Target, ribosomal protein S18 acetylase RimI: MIRIVGPDDWAEWRDLRLAALRDAPSAFTATLADWHDAPERRWRDRLANSFNVVADLDGRAVGMATGFPRDGEVELGTLWVAPHARGRGVGEALVRAVLSWAQDRRVTLRVADHNTAAEALYRRLGFTGYGRLEYQTESRPPI

Starting design, a 66-residue minibinder: QEYDEEDLEEVIKQFPEELQERFRRVAKEVMKKNGMSANNFLHLYKQFEGMSPKSFIEWLERFLQQ

This is the structural model for those sequences.
């Protein structure tokens, strides 16, 4: 299940984010060192300024994603799925939730060259390009 | 800024009168289904800046069907 989260969910988000930074530090521009000791207000502010979703599986949060508004566009980021929940469509559901919120806005993201699993997911969902990918809405399928 | 139930009612009252009860109902259902506070709901609403009231309500209704 995809759940929209906000500032009052800061502690749950913190735990997911720190787990993601420990699991896959090279996948994110944020670092564990920068966020490990961040106070509650910093986490709340992080959630107040973007569109944030969590995926639940068997009553537990197993993944997250963010849509960042950028001058009339959206940057997709903070995508992570816990290792035990991978290969079950969770990443796709998270990305589709951000795309649904973005509507007709341009959606882009950055993916590291070595992150072949994430790149394959994005290309399967209709993103194209190199380094910085862009969602293609040419056929405008329903989301 | 932190919002409460009073702030939510003020936002609802700014919607066209014919949409207010529909909005109130869908907001309560989204908040219940997601365990979402009024504060979280109003921060979500702010992320839809530029969307018409009717379009926002319809997006919420589609979200509930998932």
């Amino acid at each position: 299940m995809i759940r929209i989260v906000g500032p009052d969910d800061w502690a749950e988000w913190r735990d997911l984010r720190l787990a993601a930074l420990r699991d896959a530090p090279s996948a994110f521009t944020a670092t564990l060192a920068d966020w490990h000791d961040a106070p509650e207000r910093r986490w709340r502010d992080r959630l107040a300024n973007s569109f944030n979703v969590v995926a639940d599986l068997d009553g537990r949060a197993v993944g997250m994603a963010t849509g960042f508004p950028r001058d009339g566009e959206v940057e997709l980021g903070t995508l992570w799925v816990a290792p035990h929940a991978r290969g079950r469509g969770v990443g796709e559901a998270l990305v589709r939730a951000v795309l649904s919120w973005a509507q007709d806005r341009r959606v882009t993201l950055r993916v590291a060259d070595h992150n072949t699993a994430a790149e394959a997911l994005y290309r399967r969902l209709g993103f194209t390009g190199y380094g910085r990918l862009e969602y293609q809405t040419e056929s405008r399928p329903p989301i | 800024q932190e919002y409460d139930e009073e702030d939510l009612e003020e936002v609802i009252k700014q919607f066209p009168e014919e949409l207010q009860e529909r909005f109130r109902r869908v907001a309560k259902e989204v908040m219940k289904k997601n365990g979402m506070s009024a504060n979280n709901f109003l921060h979500l609403y702010k992320q839809f800046e530029g969307m018409s009231p009717k379009s926002f309500i319809e997006w919420l209704e589609r979200f509930l069907q998932q």

The site on RimI combines a hydrophobic patch (I4, F51, W101) with an acidic loop (G6 to D9), bordered by M1 to R3, A48 to S50, S100 and Q103. All structures and binding outcomes here are computed, not measured. Each round makes replacements in the best binder so far, called the reference.

## Round 1

Q: Binder N40 touches target G6 and D8 and hydrogen-bonds to D9 and the D8 backbone. Is binding weaker or stronger with N40S?

A: Weaker, by prediction. Serine keeps G6 and the backbone bond, but loses the D9 bond and D8 packing, probably because it is shorter. Binder S37 now rests against target D8.

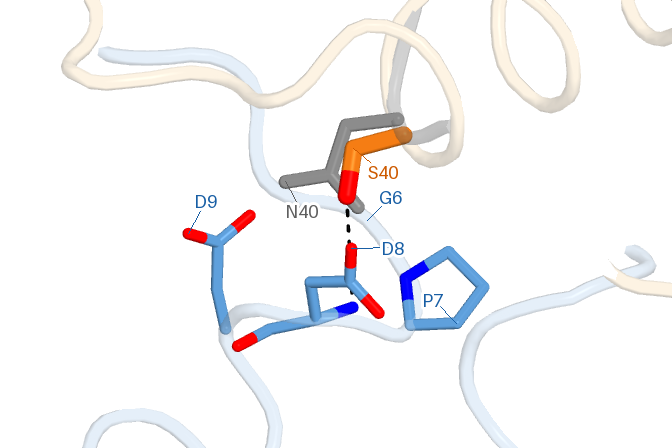
N40S beside target G6 to D9, with the old side chain gray, the new one orange and target residues blue. Only one of the repeated predictions is pictured each time, with dashes for its possible hydrogen bonds; a bond that most other predictions lack is treated as absent in the text.

## Round 2

Q: E2I+N40S adds a change at binder E2, a loop residue with no lasting target contact. Which binds more strongly, variant or reference?

A: The reference is predicted to. The isoleucine finds no stable partner and the serine behaves as before, so nothing appears to repair the loss.

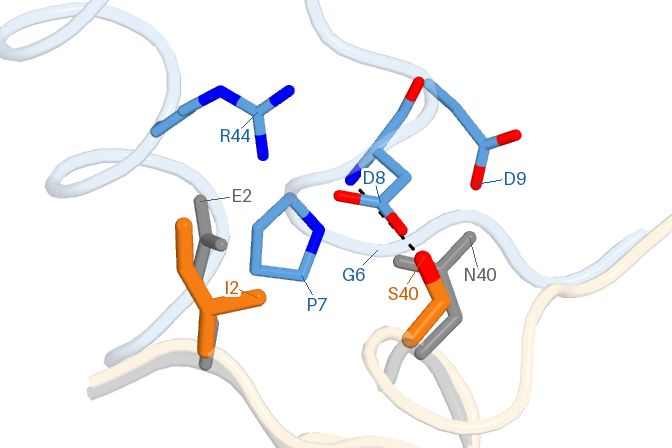
E2I+N40S with target G6 to D9 and R44.

## Round 3

Q: Binder M51, in a loop, lies against target Q103. Does M51S make a better binder?

A: No, it is predicted to be far poorer, and the binder can no longer be placed reliably. Serine may be too small to support this edge of the interface.

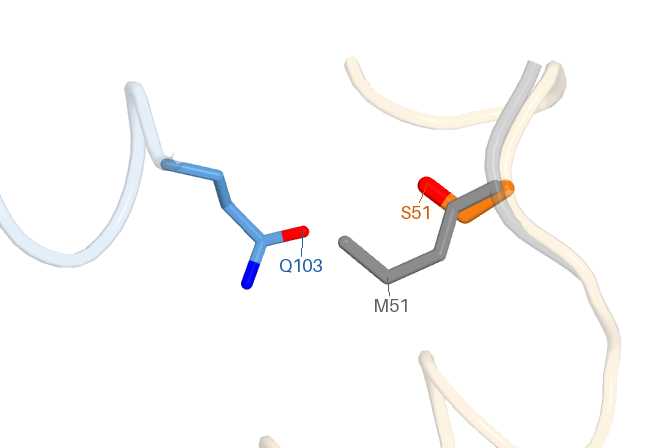
M51S overlaid on the earlier design's pose, near target Q103.

## Round 4

Q: Binder W59, in helix 4, contacts target I4, F51, S100 and W101 and hydrogen-bonds to the S100 side chain and backbone. Does W59F cost any binding?

A: No, predicted binding holds, and the reference stays. Phenylalanine cannot make those bonds but keeps the packing, which may suffice. Binder N34 also gains contact with target I4, and the binder's S55 backbone bonds to target Q103.

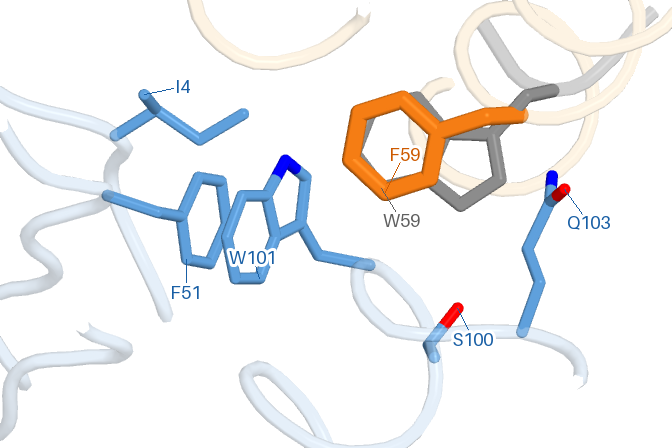
W59F among target I4, F51, S100, W101 and Q103.

## Round 5

Q: Binder N39, in helix 3, touches and hydrogen-bonds to target D8. Is N39H predicted to be an improvement?

A: No, a large step backward. Histidine keeps both interactions and adds target P7, while binder Q66 bonds to the target's I2 backbone. These contacts do not explain the drop.

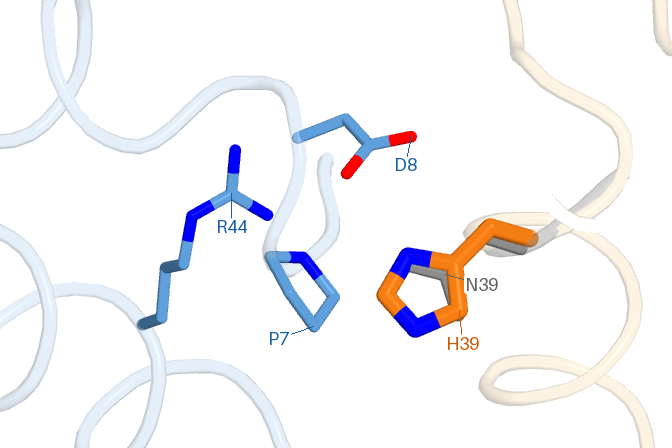
N39H with target P7, D8 and R44.

## Round 6

Q: N40S+W59F alters residues facing both the acidic loop and the hydrophobic patch. Does the binder become less sticky?

A: Yes, much less, as modelled. Serine loses the bond to target D9, and phenylalanine loses target I4 as well as the S100 bonds. Loosening both regions may outweigh the contacts gained elsewhere.

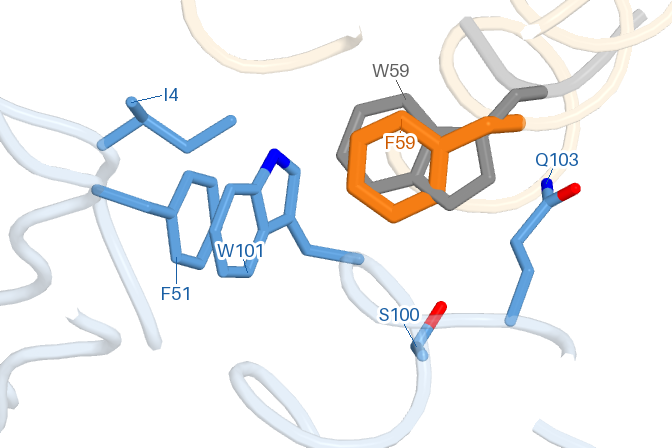
W59F, one of the pair, with target I4, F51, S100 and W101.

## Round 7

Q: M51W replaces the loop methionine that touches target Q103. Weaker or stronger?

A: Stronger in the prediction, so M51W joins the reference. Tryptophan meets the same Q103, and its broad ring plausibly covers that residue more fully.

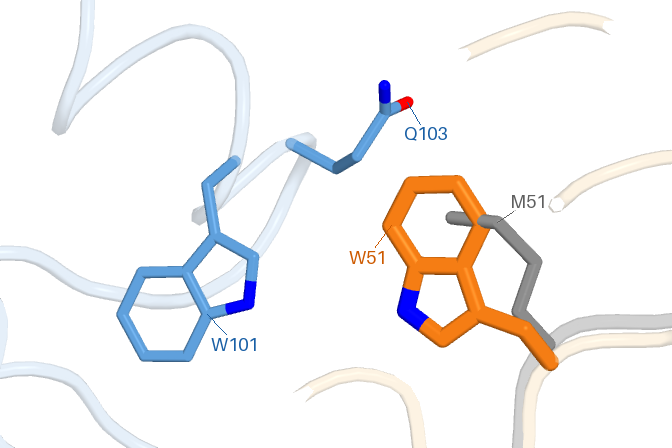
M51W near target W101 and Q103.

## Round 8

Q: Binder N34, in helix 2, touches target R3 and bonds to the I4 backbone. Binder L44, in helix 3, sits on target I4 and F51. How does N34F+L44R rank against the reference?

A: The reference is predicted to bind far more strongly, and the variant's placement is uncertain. Phenylalanine cannot make asparagine's hydrogen bond, and arginine brings charge to a hydrophobic patch. Either could be responsible.

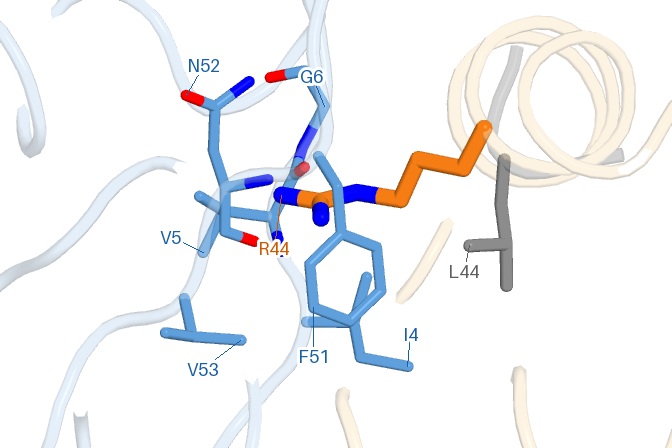
L44R overlaid on the earlier design's pose, near target I4 to G6 and F51 to V53.

## Round 9

Q: With binder W51 in place, W59 contacts target I4, F51 and W101 and bonds to S100. Does W59F make a better binder here?

A: No, a poorer one by prediction. Phenylalanine touches only target S100 and W101. Unlike in round 4, it loses I4 and F51, which may explain the difference.

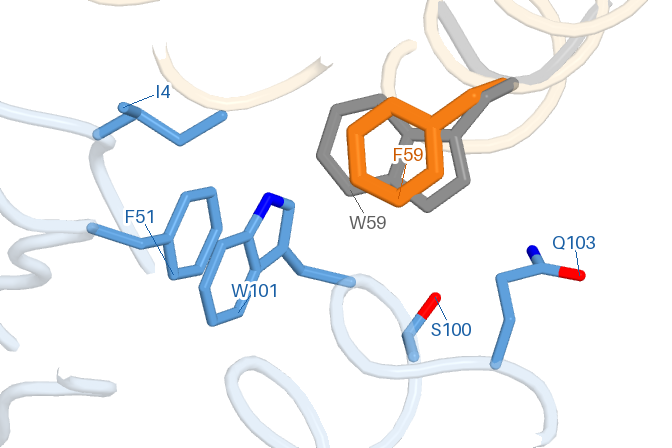
W59F beside target I4, F51, S100 and W101.

## Round 10

Q: Binder N40 still engages target G6, D8 and D9. Does N40S cost anything on this reference?

A: No, computed binding is about equal, and the reference stays. The D9 bond goes again, but binder F63 now reaches target I2 and R3, perhaps compensating.

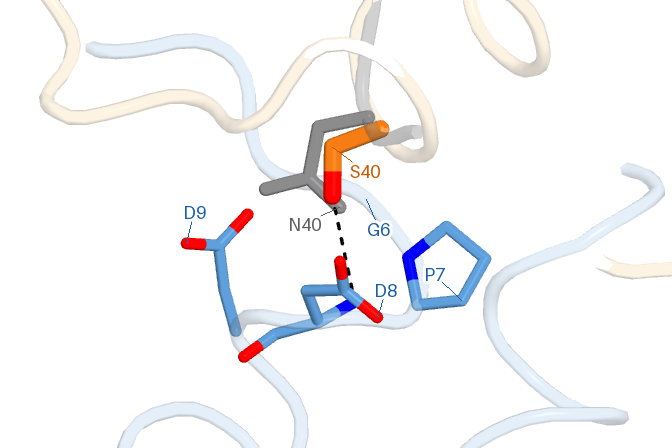
N40S against target G6 to D9.

## Round 11

Q: Binder K33, in helix 2, only grazes target M1. Is K33Q an improvement?

A: Yes, a predicted improvement, and it is carried forward. Glutamine also just brushes M1, while binder F63 and Q66 gain contact with target I2. The benefit may therefore be indirect.

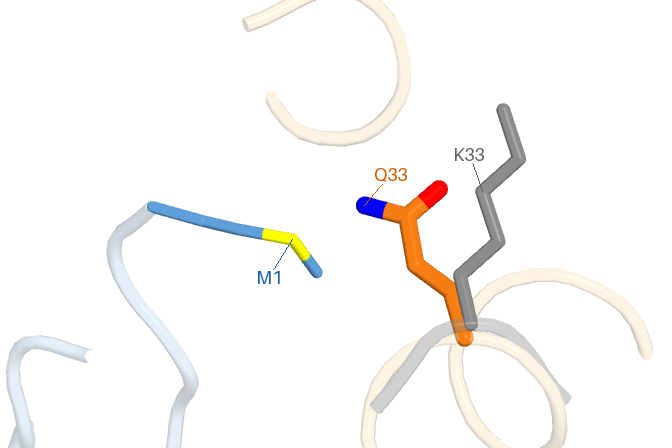
K33Q near target M1.

## Round 12

Q: Binder N40 and W59 still bond to the acidic loop and target S100, respectively. Does N40S+W59F make the updated reference less sticky?

A: Yes, predicted binding falls sharply. Serine gives up target D9, and phenylalanine gives up I4, F51 and the S100 bonds. As in round 6, both regions seem to loosen.

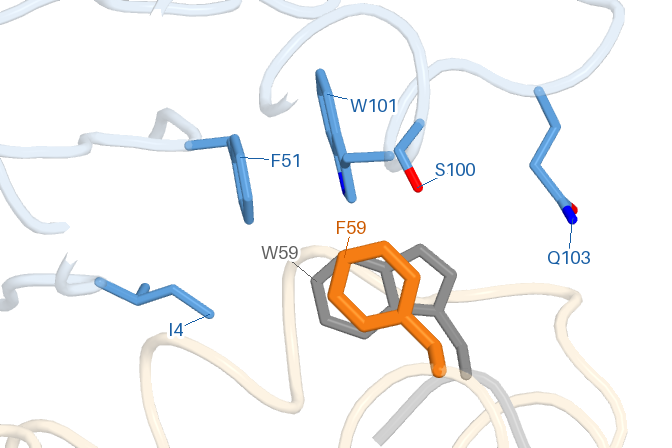
The W59F half of the pair, with target I4, F51, S100 and W101.

## Round 13

Q: W59F alone changes the ring on the hydrophobic patch and leaves binder N40 intact. Weaker or stronger?

A: Far weaker, as computed. Phenylalanine again touches only target S100 and W101, so this replacement could by itself account for the previous round's loss.

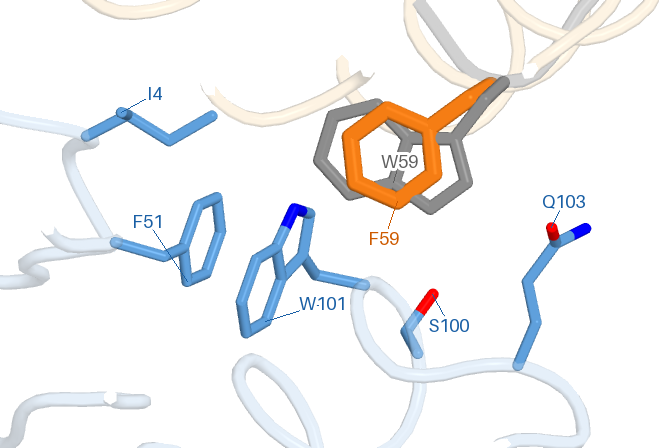
W59F facing target I4, F51, S100 and W101.

## Round 14

Q: Binder N40 holds the acidic loop, and L44 rests on target I4 and F51. Which binds more strongly, N40S+L44F or the reference?

A: The variant is predicted to, and both replacements are kept. Serine retains the bond to target D9 this time. Phenylalanine contacts target I4 and F51, and binder F48 now reaches F51 too. The larger ring may fill the patch better, though L44F is not tested alone.

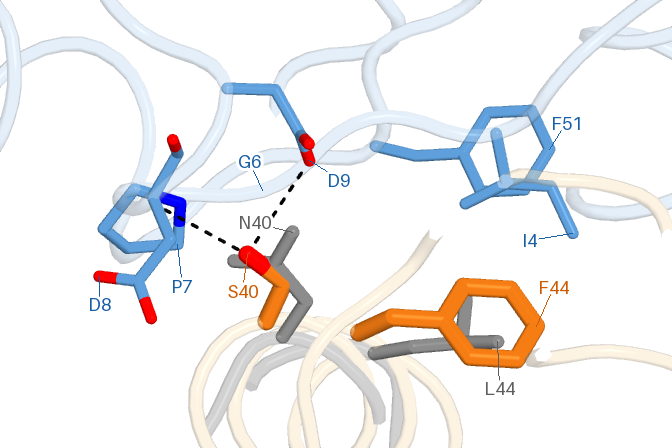
N40S+L44F with target I4, G6 to D9 and F51.

## Round 15

Q: Binder N34 touches target R3 and bonds to the I4 backbone, while binder S40 bonds to target D8 and D9. Is N34Y+S40N a better binder?

A: No, it is modelled as far poorer. Asparagine keeps the loop bonds, but tyrosine touches R3 and I4 without the backbone bond. Binder F48 loses target F51, and binder F63 and Q66 lose their packing with target I2. Tyrosine is the likelier cause, although the pair leaves that unproven.

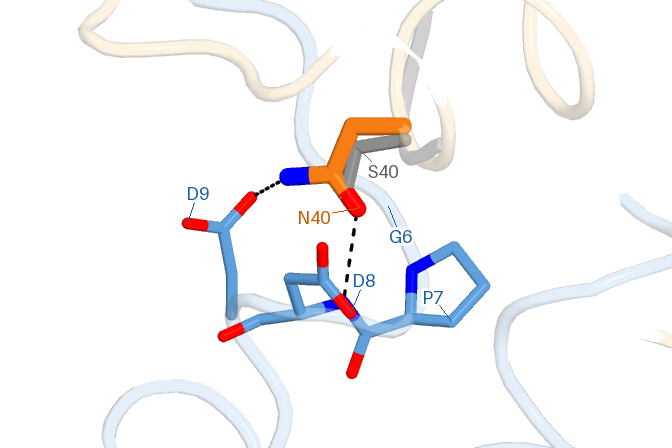
S40N, one of the pair, beside target G6 to D9.

## Round 16

Q: Binder W51 lies against target Q103. Does reverting it with W51M cost anything?

A: Yes, predicted binding drops. Methionine still touches Q103, but binder F48 loses target F51, suggesting that tryptophan also supports nearby packing.

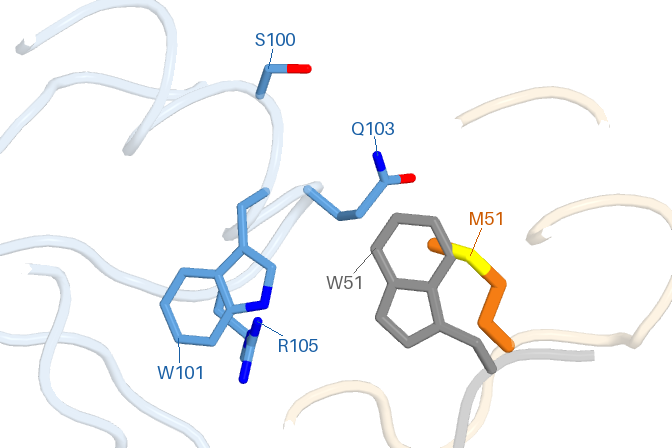
W51M with target S100, W101, Q103 and R105.

## Round 17

Q: Binder F44 sits on target I4 and F51. Is F44Y predicted to be an improvement?

A: No, a large step backward. Tyrosine keeps both partners, while binder Q47 loses target N49. The added hydroxyl is probably costly to bury in hydrophobic surroundings.

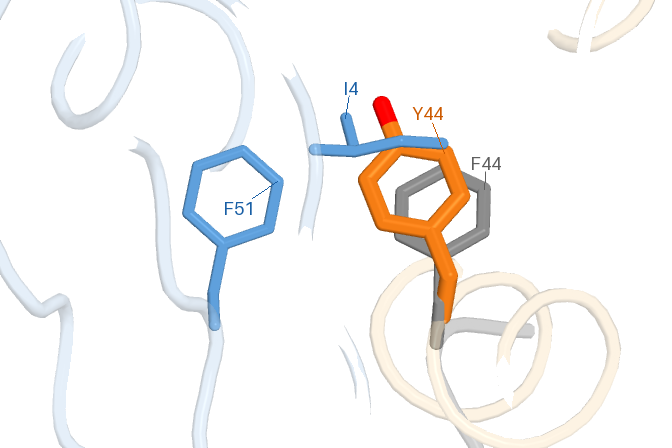
F44Y against target I4 and F51.

## The resulting design

The best design comes from round 14. It carries K33Q+N40S+L44F+M51W and is predicted to bind far better than the start.

Final sequence: QEYDEEDLEEVIKQFPEELQERFRRVAKEVMKQNGMSANSFLHFYKQFEGWSPKSFIEWLERFLQQ

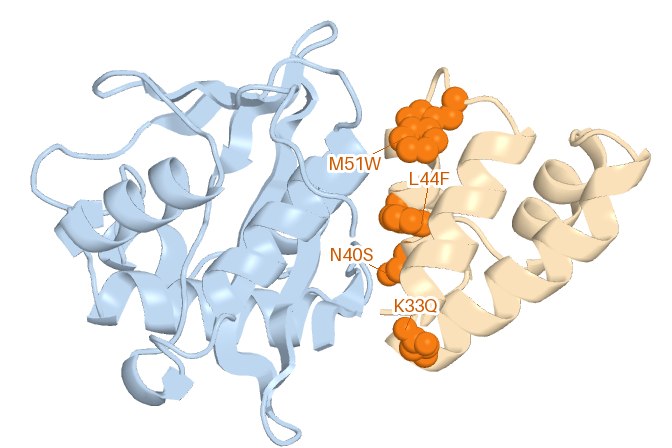
The final complex, with the target pale blue, the binder pale orange and side chains changed from the start as orange spheres.

## What RimI wants from a binder

The predictions favor aromatic side chains over the target's I4, F51 and W101 patch, supplied by binder F44, F48, W59 and F63. Tryptophan is the safer choice at binder position 59, where phenylalanine breaks even only when it keeps contact with target I4. At binder position 51, beside target Q103, tryptophan outranks methionine, and serine falls far behind.

Around this core, the favored design uses neutral hydrogen-bonding residues. Binder S37, N39 and S40 meet the acidic loop, although serine's value at position 40 depends on the rest of the design. Binder N34 and Q47 bond to the target backbone at I4 and A48, and glutamine is preferred to lysine at binder position 33.

The predictions argue against histidine at binder position 39 and tyrosine at 44. Aromatics at 34 and arginine at 44 also look risky, though they appear only in paired replacements. A replacement that is harmless in one design needs rechecking once other positions change.